# Nanobody substitutions against a RelE/ParE family toxin

The target is a type II toxin-antitoxin system RelE/ParE family toxin from Devosia sp.

Target sequence: MRLVWADEAKTDRFELIGFVETQSLINAIELDDRLDEAAERLLSFPHSGRLGRVHGTRELVIADAPYILVYAVEEREVVILRVIHGAQDWPPRDLT

Starting nanobody, numbered sequentially along the chain: EVQLVESGGGLVQAGGSLRLSCVASGIPVRTRFLAWYRQPPGNERDWVATIFRETINYADSVKGRFTVSRDNAKNTLYLQMNSLEPEDTATYYCWDLRKNIWGQGTLVTVSS

Backbone model:
């Protein structure tokens, strides 16, 4: 079982960590570690996230943070597709 | 940069068939988590189908009547719609999960 981060999920992660860093470097480091640990746990427990709001995905809520990993489970891979804030509309209803 | 453009909608009699196309640019359809949604007149957008790699999922209401496929050479996602019913009347949209990009939609009207 292999862990894959889609480019957009990497960008999501980079951007949210950058935002948190402007408020607290310590919190940013801790959040990034939590994201990494959460994603790694999916290799052992790929179905531990809830069924996602987008059918065909799962959602893993990050402990003590308002962030969710949106992911898909494939035969030999777990693919992290996006990292979203729990308060945002998902899937988004109206985009340009 | 990334665009999705739906086409193939139109007016069709109940029981008929249509094939919708979603032409992608800036992303390869082969590897993307893509979906079809539809918005009936005056209603919210409903999920129709998703495709990712080898996995395709359908809403119960379209299972057995609609088929999703790809043409990687044309970078196009298809929705084959058979045994159409008036309840299938909607604007159909394709969506790329990773970029969060919607097409402009294509209208399907099914008359009785």

All structures and effects on binding described here come from computation, not experiment.

## The CDR2 loop

The first design, R53K, replaces a binder arginine that touches target Glu74 and forms a salt bridge with target Glu77. The substitution is predicted to improve affinity. Lysine keeps both interactions, so the contacts do not explain the gain. Lys53 is carried forward.

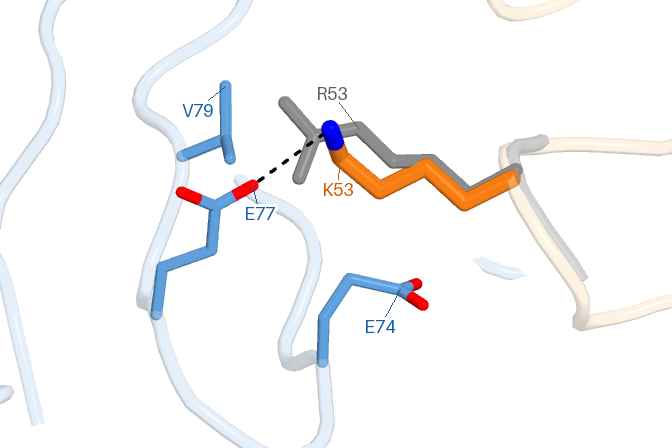
R53K near target Glu74, Glu77 and Val79, with the old side chain gray, the new one orange and target residues blue. These views use one predicted model apiece and draw its polar contacts as dashes; the text follows the consensus of the predictions, so the two can differ.

E54L changes binder Glu54, which has no steady target contact. The variant is expected to lose affinity relative to the best design so far. Leucine finds no partner either, and neighboring Thr55 loses its hydrogen bond to target Glu74, suggesting an indirect effect on the loop.

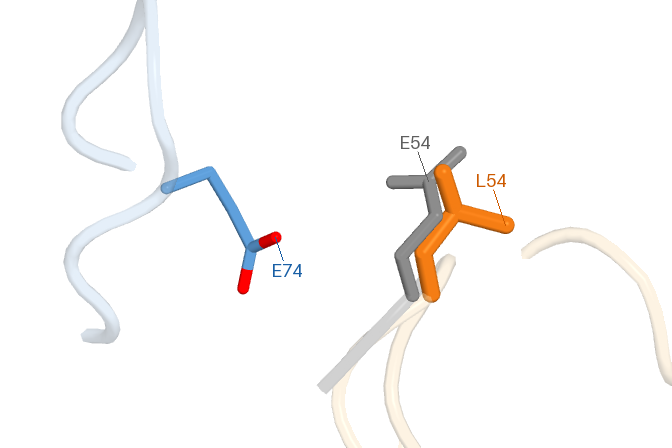
E54L near target Glu74.

## CDR3 positions 97 and 98

L97T alters a binder leucine that lies against target Val54, Leu81 and Trp90 and makes a backbone hydrogen bond to target Arg82. Predicted binding is much weaker, and the complex cannot be modelled reliably. Threonine is probably too short and polar for this hydrophobic patch.

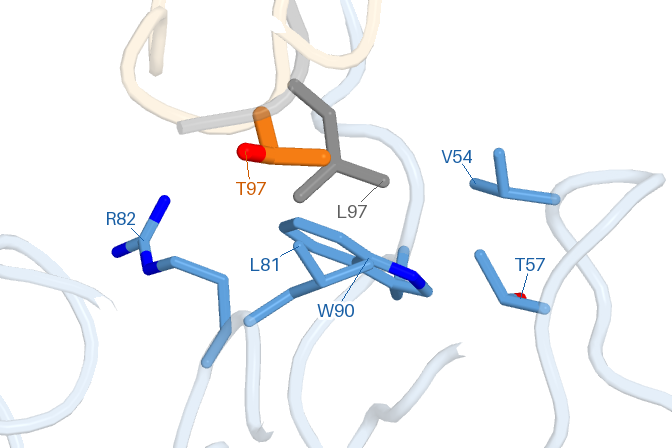
L97T with target Val54, Thr57, Leu81, Arg82 and Trp90.

R98D reverses the charge of binder Arg98, which touches target Ala6, Glu8 and Leu81, forms a salt bridge with Glu8, and hydrogen-bonds through the backbone to Arg82. The model expects essentially unaltered binding, and Arg98 stays. Aspartate keeps the backbone bond and still touches Glu8 despite their like charges, so the salt bridge seems to contribute little overall.

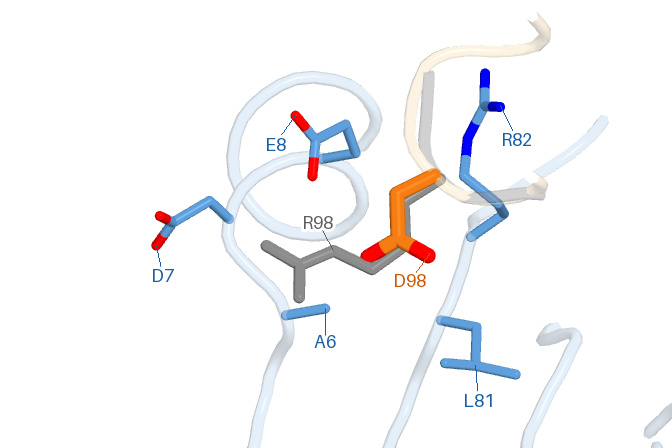
R98D with target Ala6, Asp7, Glu8, Leu81 and Arg82.

R98Q puts a neutral amide in place of the same arginine. By prediction, this variant should bind much more tightly than the best design so far. Glutamine hydrogen-bonds to target Glu8 and retains the Leu81 contact and the backbone bond, although binder Arg45 loses touch with target Leu95. It may combine a good fit with a lower cost of shedding water than either charged residue. Gln98 is kept.

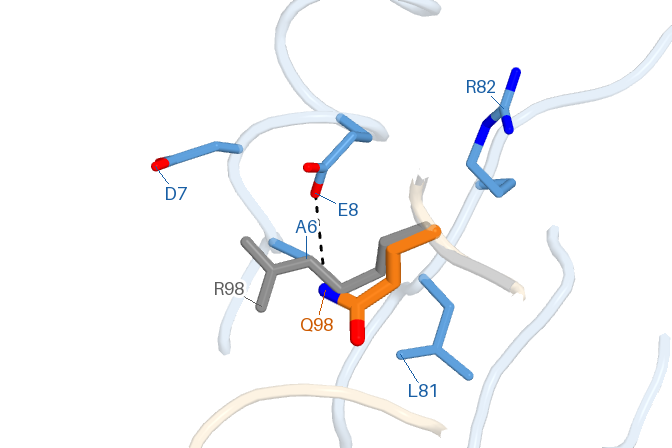
R98Q with target Ala6, Asp7, Glu8, Leu81 and Arg82.

L97K returns to the binder leucine that rests on target Val54, Leu81 and Trp90. The substitution sharply weakens predicted affinity, and no dependable binding arrangement emerges. Burying a charge among these nonpolar side chains is probably costly.

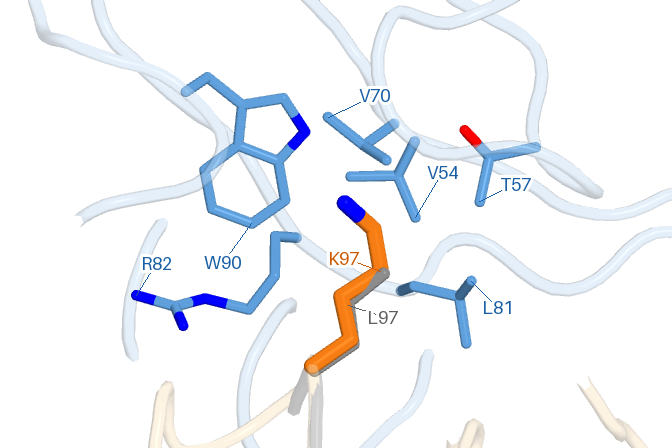
L97K, laid onto the earlier design's pose, with target Val54, Thr57, Val70, Leu81, Arg82 and Trp90.

## Around the target's Val54 to Thr57 loop

N57W enlarges binder Asn57, a CDR2 residue that only grazes target Gly56. The variant is expected to lose affinity. Tryptophan settles against Gly56, and binder Arg45 and Tyr93 gain contact with target Leu95. More contact need not mean a better interface.

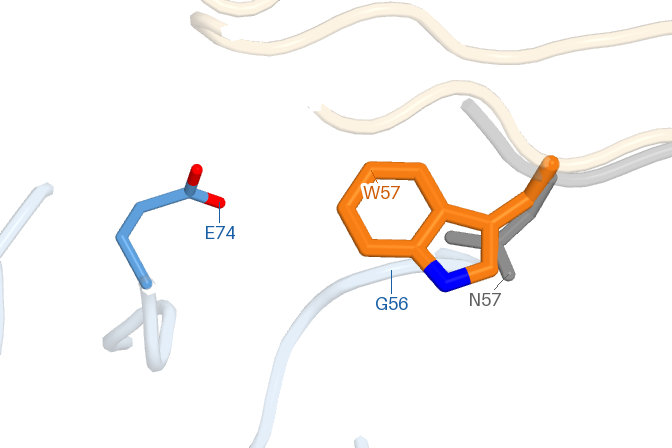
N57W near target Gly56 and Glu74.

N57R tries a long, charged side chain at the same lightly touching position. Computed binding is weaker. Arginine also lies against target Gly56, so the contacts explain neither loss, though bulk may be unwelcome here. Asn57 stays.

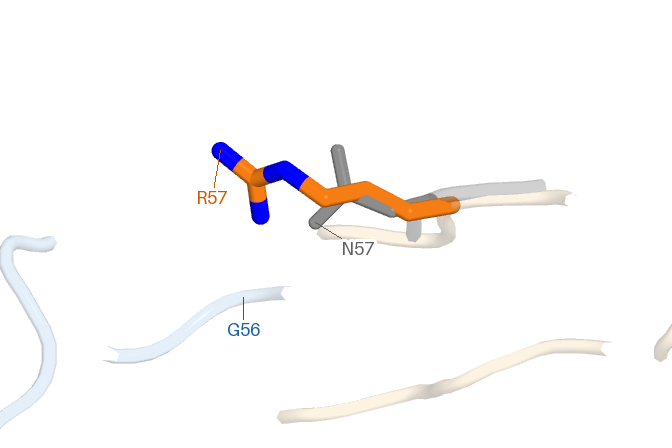
N57R beside target Gly56.

In CDR1, F33L replaces a binder ring that covers target Val54, Gly56, Thr57 and Leu81. The model expects greatly diminished binding. Leucine only brushes Val54, Thr57 and Leu81, suggesting that a hydrophobic side chain also needs the ring's size and shape.

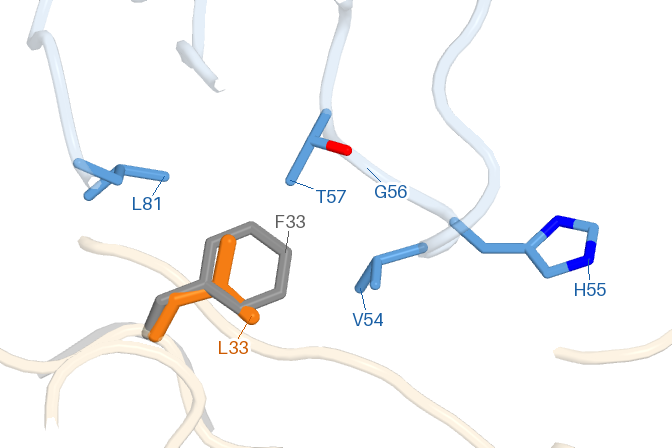
F33L with target Val54, His55, Gly56, Thr57 and Leu81.

F33Y adds a hydroxyl to that ring. In the model, this variant should bind far less tightly than the best design so far. Tyrosine hydrogen-bonds to the backbone of target His55, while binder Thr50 loses its own bond there. The ring keeps target Thr57 and Leu81 but leaves Val54 and Gly56, so the hydroxyl apparently displaces it.

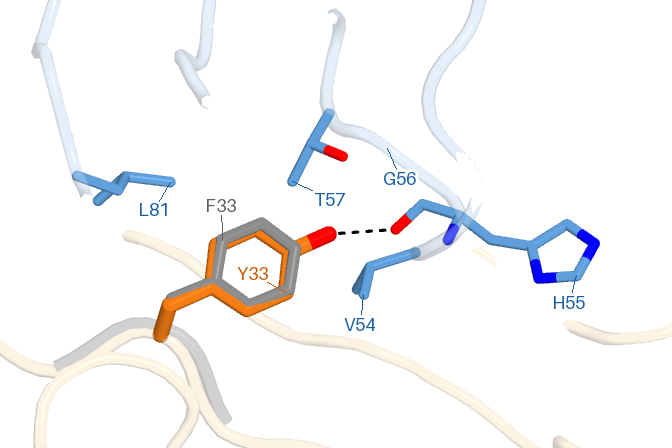
F33Y with target Val54, His55, Gly56, Thr57 and Leu81.

## CDR1 and CDR2 near the target's glutamates

T31E+R32H changes binder Thr31, which has no steady target contact, and Arg32, which forms a salt bridge with target Glu8. The pair improves predicted affinity and is carried forward. Glu31 makes no steady contact and His32 only skims Glu8. The contacts do not explain the gain, and neither substitution can be credited alone.

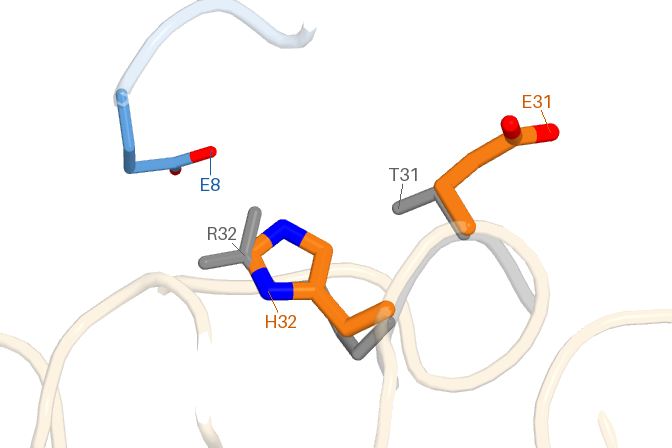
T31E+R32H near target Glu8.

K53R restores arginine where binder Lys53 touches target Glu74 and Glu77 and pairs with the latter's charge. The variant is expected to keep about the same affinity, and Lys53 stays. Arginine retains the Glu74 contact and the salt bridge, so lysine's earlier advantage may depend on the surrounding sequence.

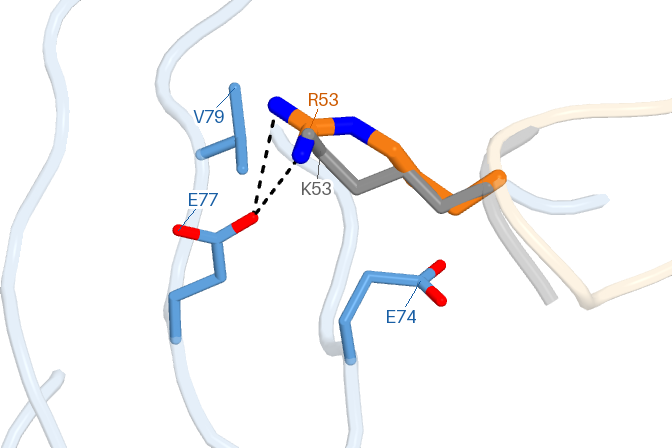
K53R with target Glu74, Glu77 and Val79.

## The hydrophobic surface from target Ala72 to Pro92

F52E+L97N replaces binder Phe52, which lies across target Ala72, Glu74, Val79 and Leu81, and Leu97, which meets target Val54, Leu81 and Trp90. Predicted binding is much weaker, with no trustworthy model of the complex. Both substitutions bring polar groups to largely nonpolar surfaces, but their effects cannot be separated.

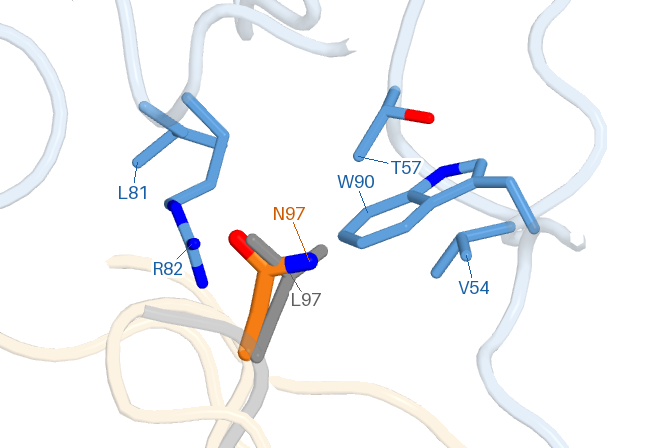
The L97N substitution, laid onto the earlier design's pose, with target Val54, Thr57, Leu81, Arg82 and Trp90.

N100I changes binder Asn100 in CDR3, which touches only target Pro92. The model expects improved binding. Isoleucine reaches target Arg82 and Trp90 as well as Pro92, probably burying more nonpolar surface, and binder Glu54 gains a backbone hydrogen bond to target Glu74. Ile100 is kept.

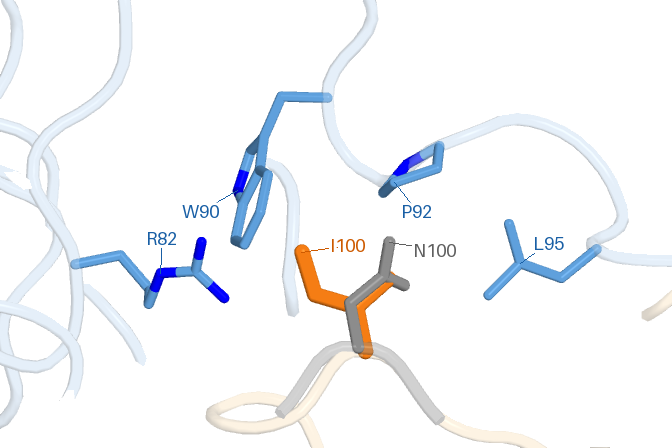
N100I with target Arg82, Trp90, Pro92 and Leu95.

W95L shrinks binder Trp95, the CDR3 residue resting on target Val54 and Pro91. This variant should, by computation, bind less tightly than the best design so far. Leucine hardly reaches Pro91, binder Leu97 loses target Leu81, and the bond from binder Glu54 disappears. A new hydrogen bond from binder Trp102 to the target Pro92 backbone apparently cannot compensate.

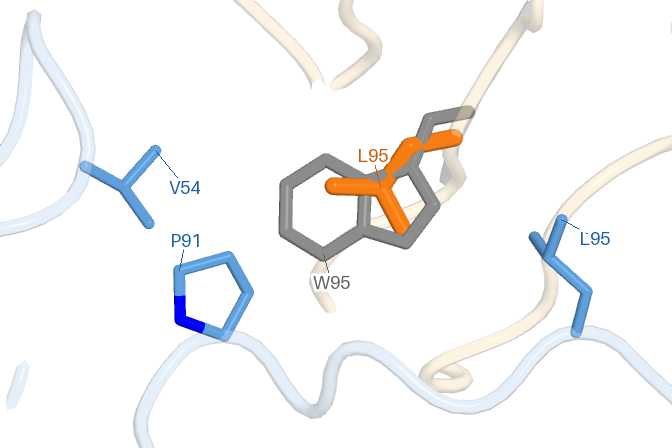
W95L with target Val54, Pro91 and Leu95.

W95I+I101L changes the same tryptophan along with binder Ile101, which has no steady target contact. The pair greatly weakens predicted affinity. Neither new residue holds a contact, and binder Leu97 loses target Leu81 and Trp90. Binder Glu54 again loses its bond, though Thr50 regains one to target His55. Trp95 may help seat Leu97, but I101L could share responsibility.

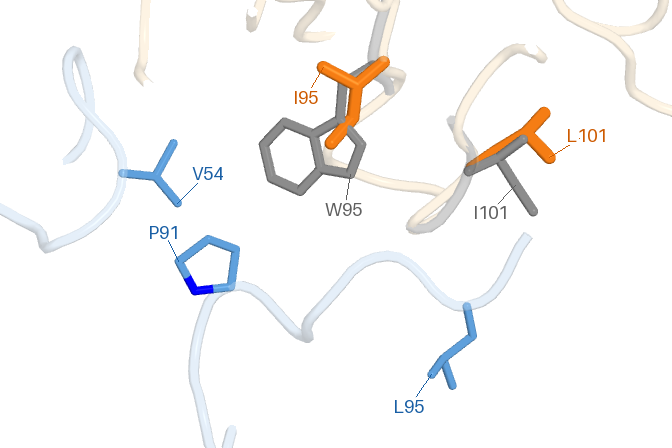
W95I+I101L near target Val54, Pro91 and Leu95.

L97I+I100Y alters binder Leu97, on target Val54, Leu81 and Trp90, and Ile100, on target Arg82, Trp90 and Pro92. The variant is expected to lose much affinity. Tyr100 keeps those contacts and hydrogen-bonds to target Gln88, and binder Thr50 bonds to target His55, but Ile97 misses Leu81. That gap is a plausible cause, although neither substitution is tested alone.

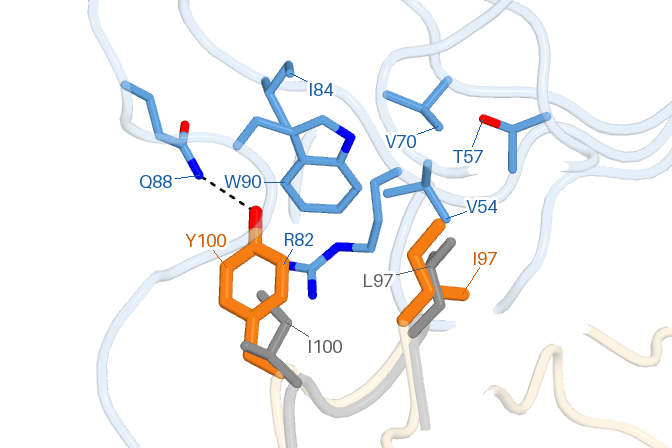
L97I+I100Y with target Val54, Thr57, Val70, Arg82, Ile84, Gln88 and Trp90.

L97E places an acid where binder Leu97 meets target Val54, Leu81 and Trp90. Computed binding is much weaker. Glutamate keeps all three contacts and hydrogen-bonds to Trp90, but burying its charge probably costs more than that bond returns. Binder Trp95 and Trp102 also shift toward target Pro92, leaving target Val54 and Leu95 respectively.

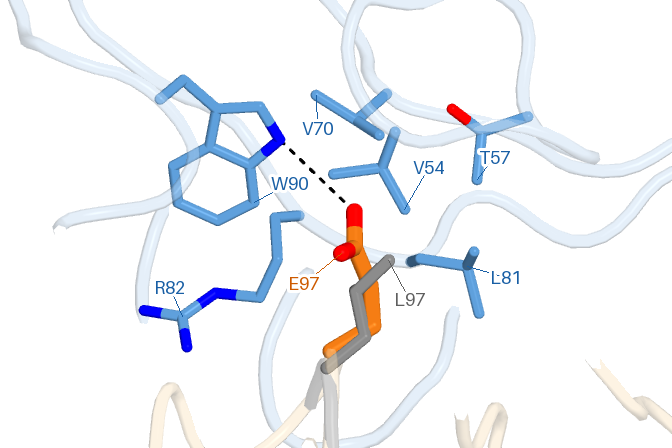
L97E with target Val54, Thr57, Val70, Leu81, Arg82 and Trp90.

## The complete interface

The best design overall carries T31E+R32H+R53K+R98Q+N100I. It has a confidently modelled interface and is predicted to bind much more tightly than the starting nanobody.

Final sequence: EVQLVESGGGLVQAGGSLRLSCVASGIPVREHFLAWYRQPPGNERDWVATIFKETINYADSVKGRFTVSRDNAKNTLYLQMNSLEPEDTATYYCWDLQKIIWGQGTLVTVSS

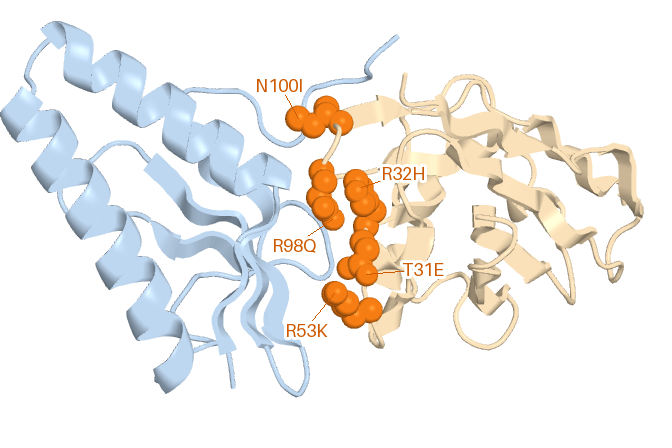
The final complex, with the target pale blue, the binder pale orange and side chains that differ from the start as orange spheres.

The predictions favor closely fitting hydrophobic side chains around target Val54, Leu81 and Trp90: phenylalanine at binder position 33, tryptophan at 95, leucine at 97 and isoleucine at 100. Binder Phe52 extends this surface, though it is never varied alone.

At the polar edges, they favor neutral glutamine at binder position 98, facing target Glu8, and lysine or arginine at 53, facing target Glu77. Binder Lys99 supplies a salt bridge to Glu8, and framework Trp47 and Trp102 touch target His55 and Leu95, but these positions are untested.

The changes to avoid, by these predictions, are polar or charged residues at binder position 97, smaller side chains at 33 or 95, a hydroxyl on Phe33, leucine at 54 and bulk at 57. An added hydrogen bond appears to be a poor trade whenever it disturbs the hydrophobic fit.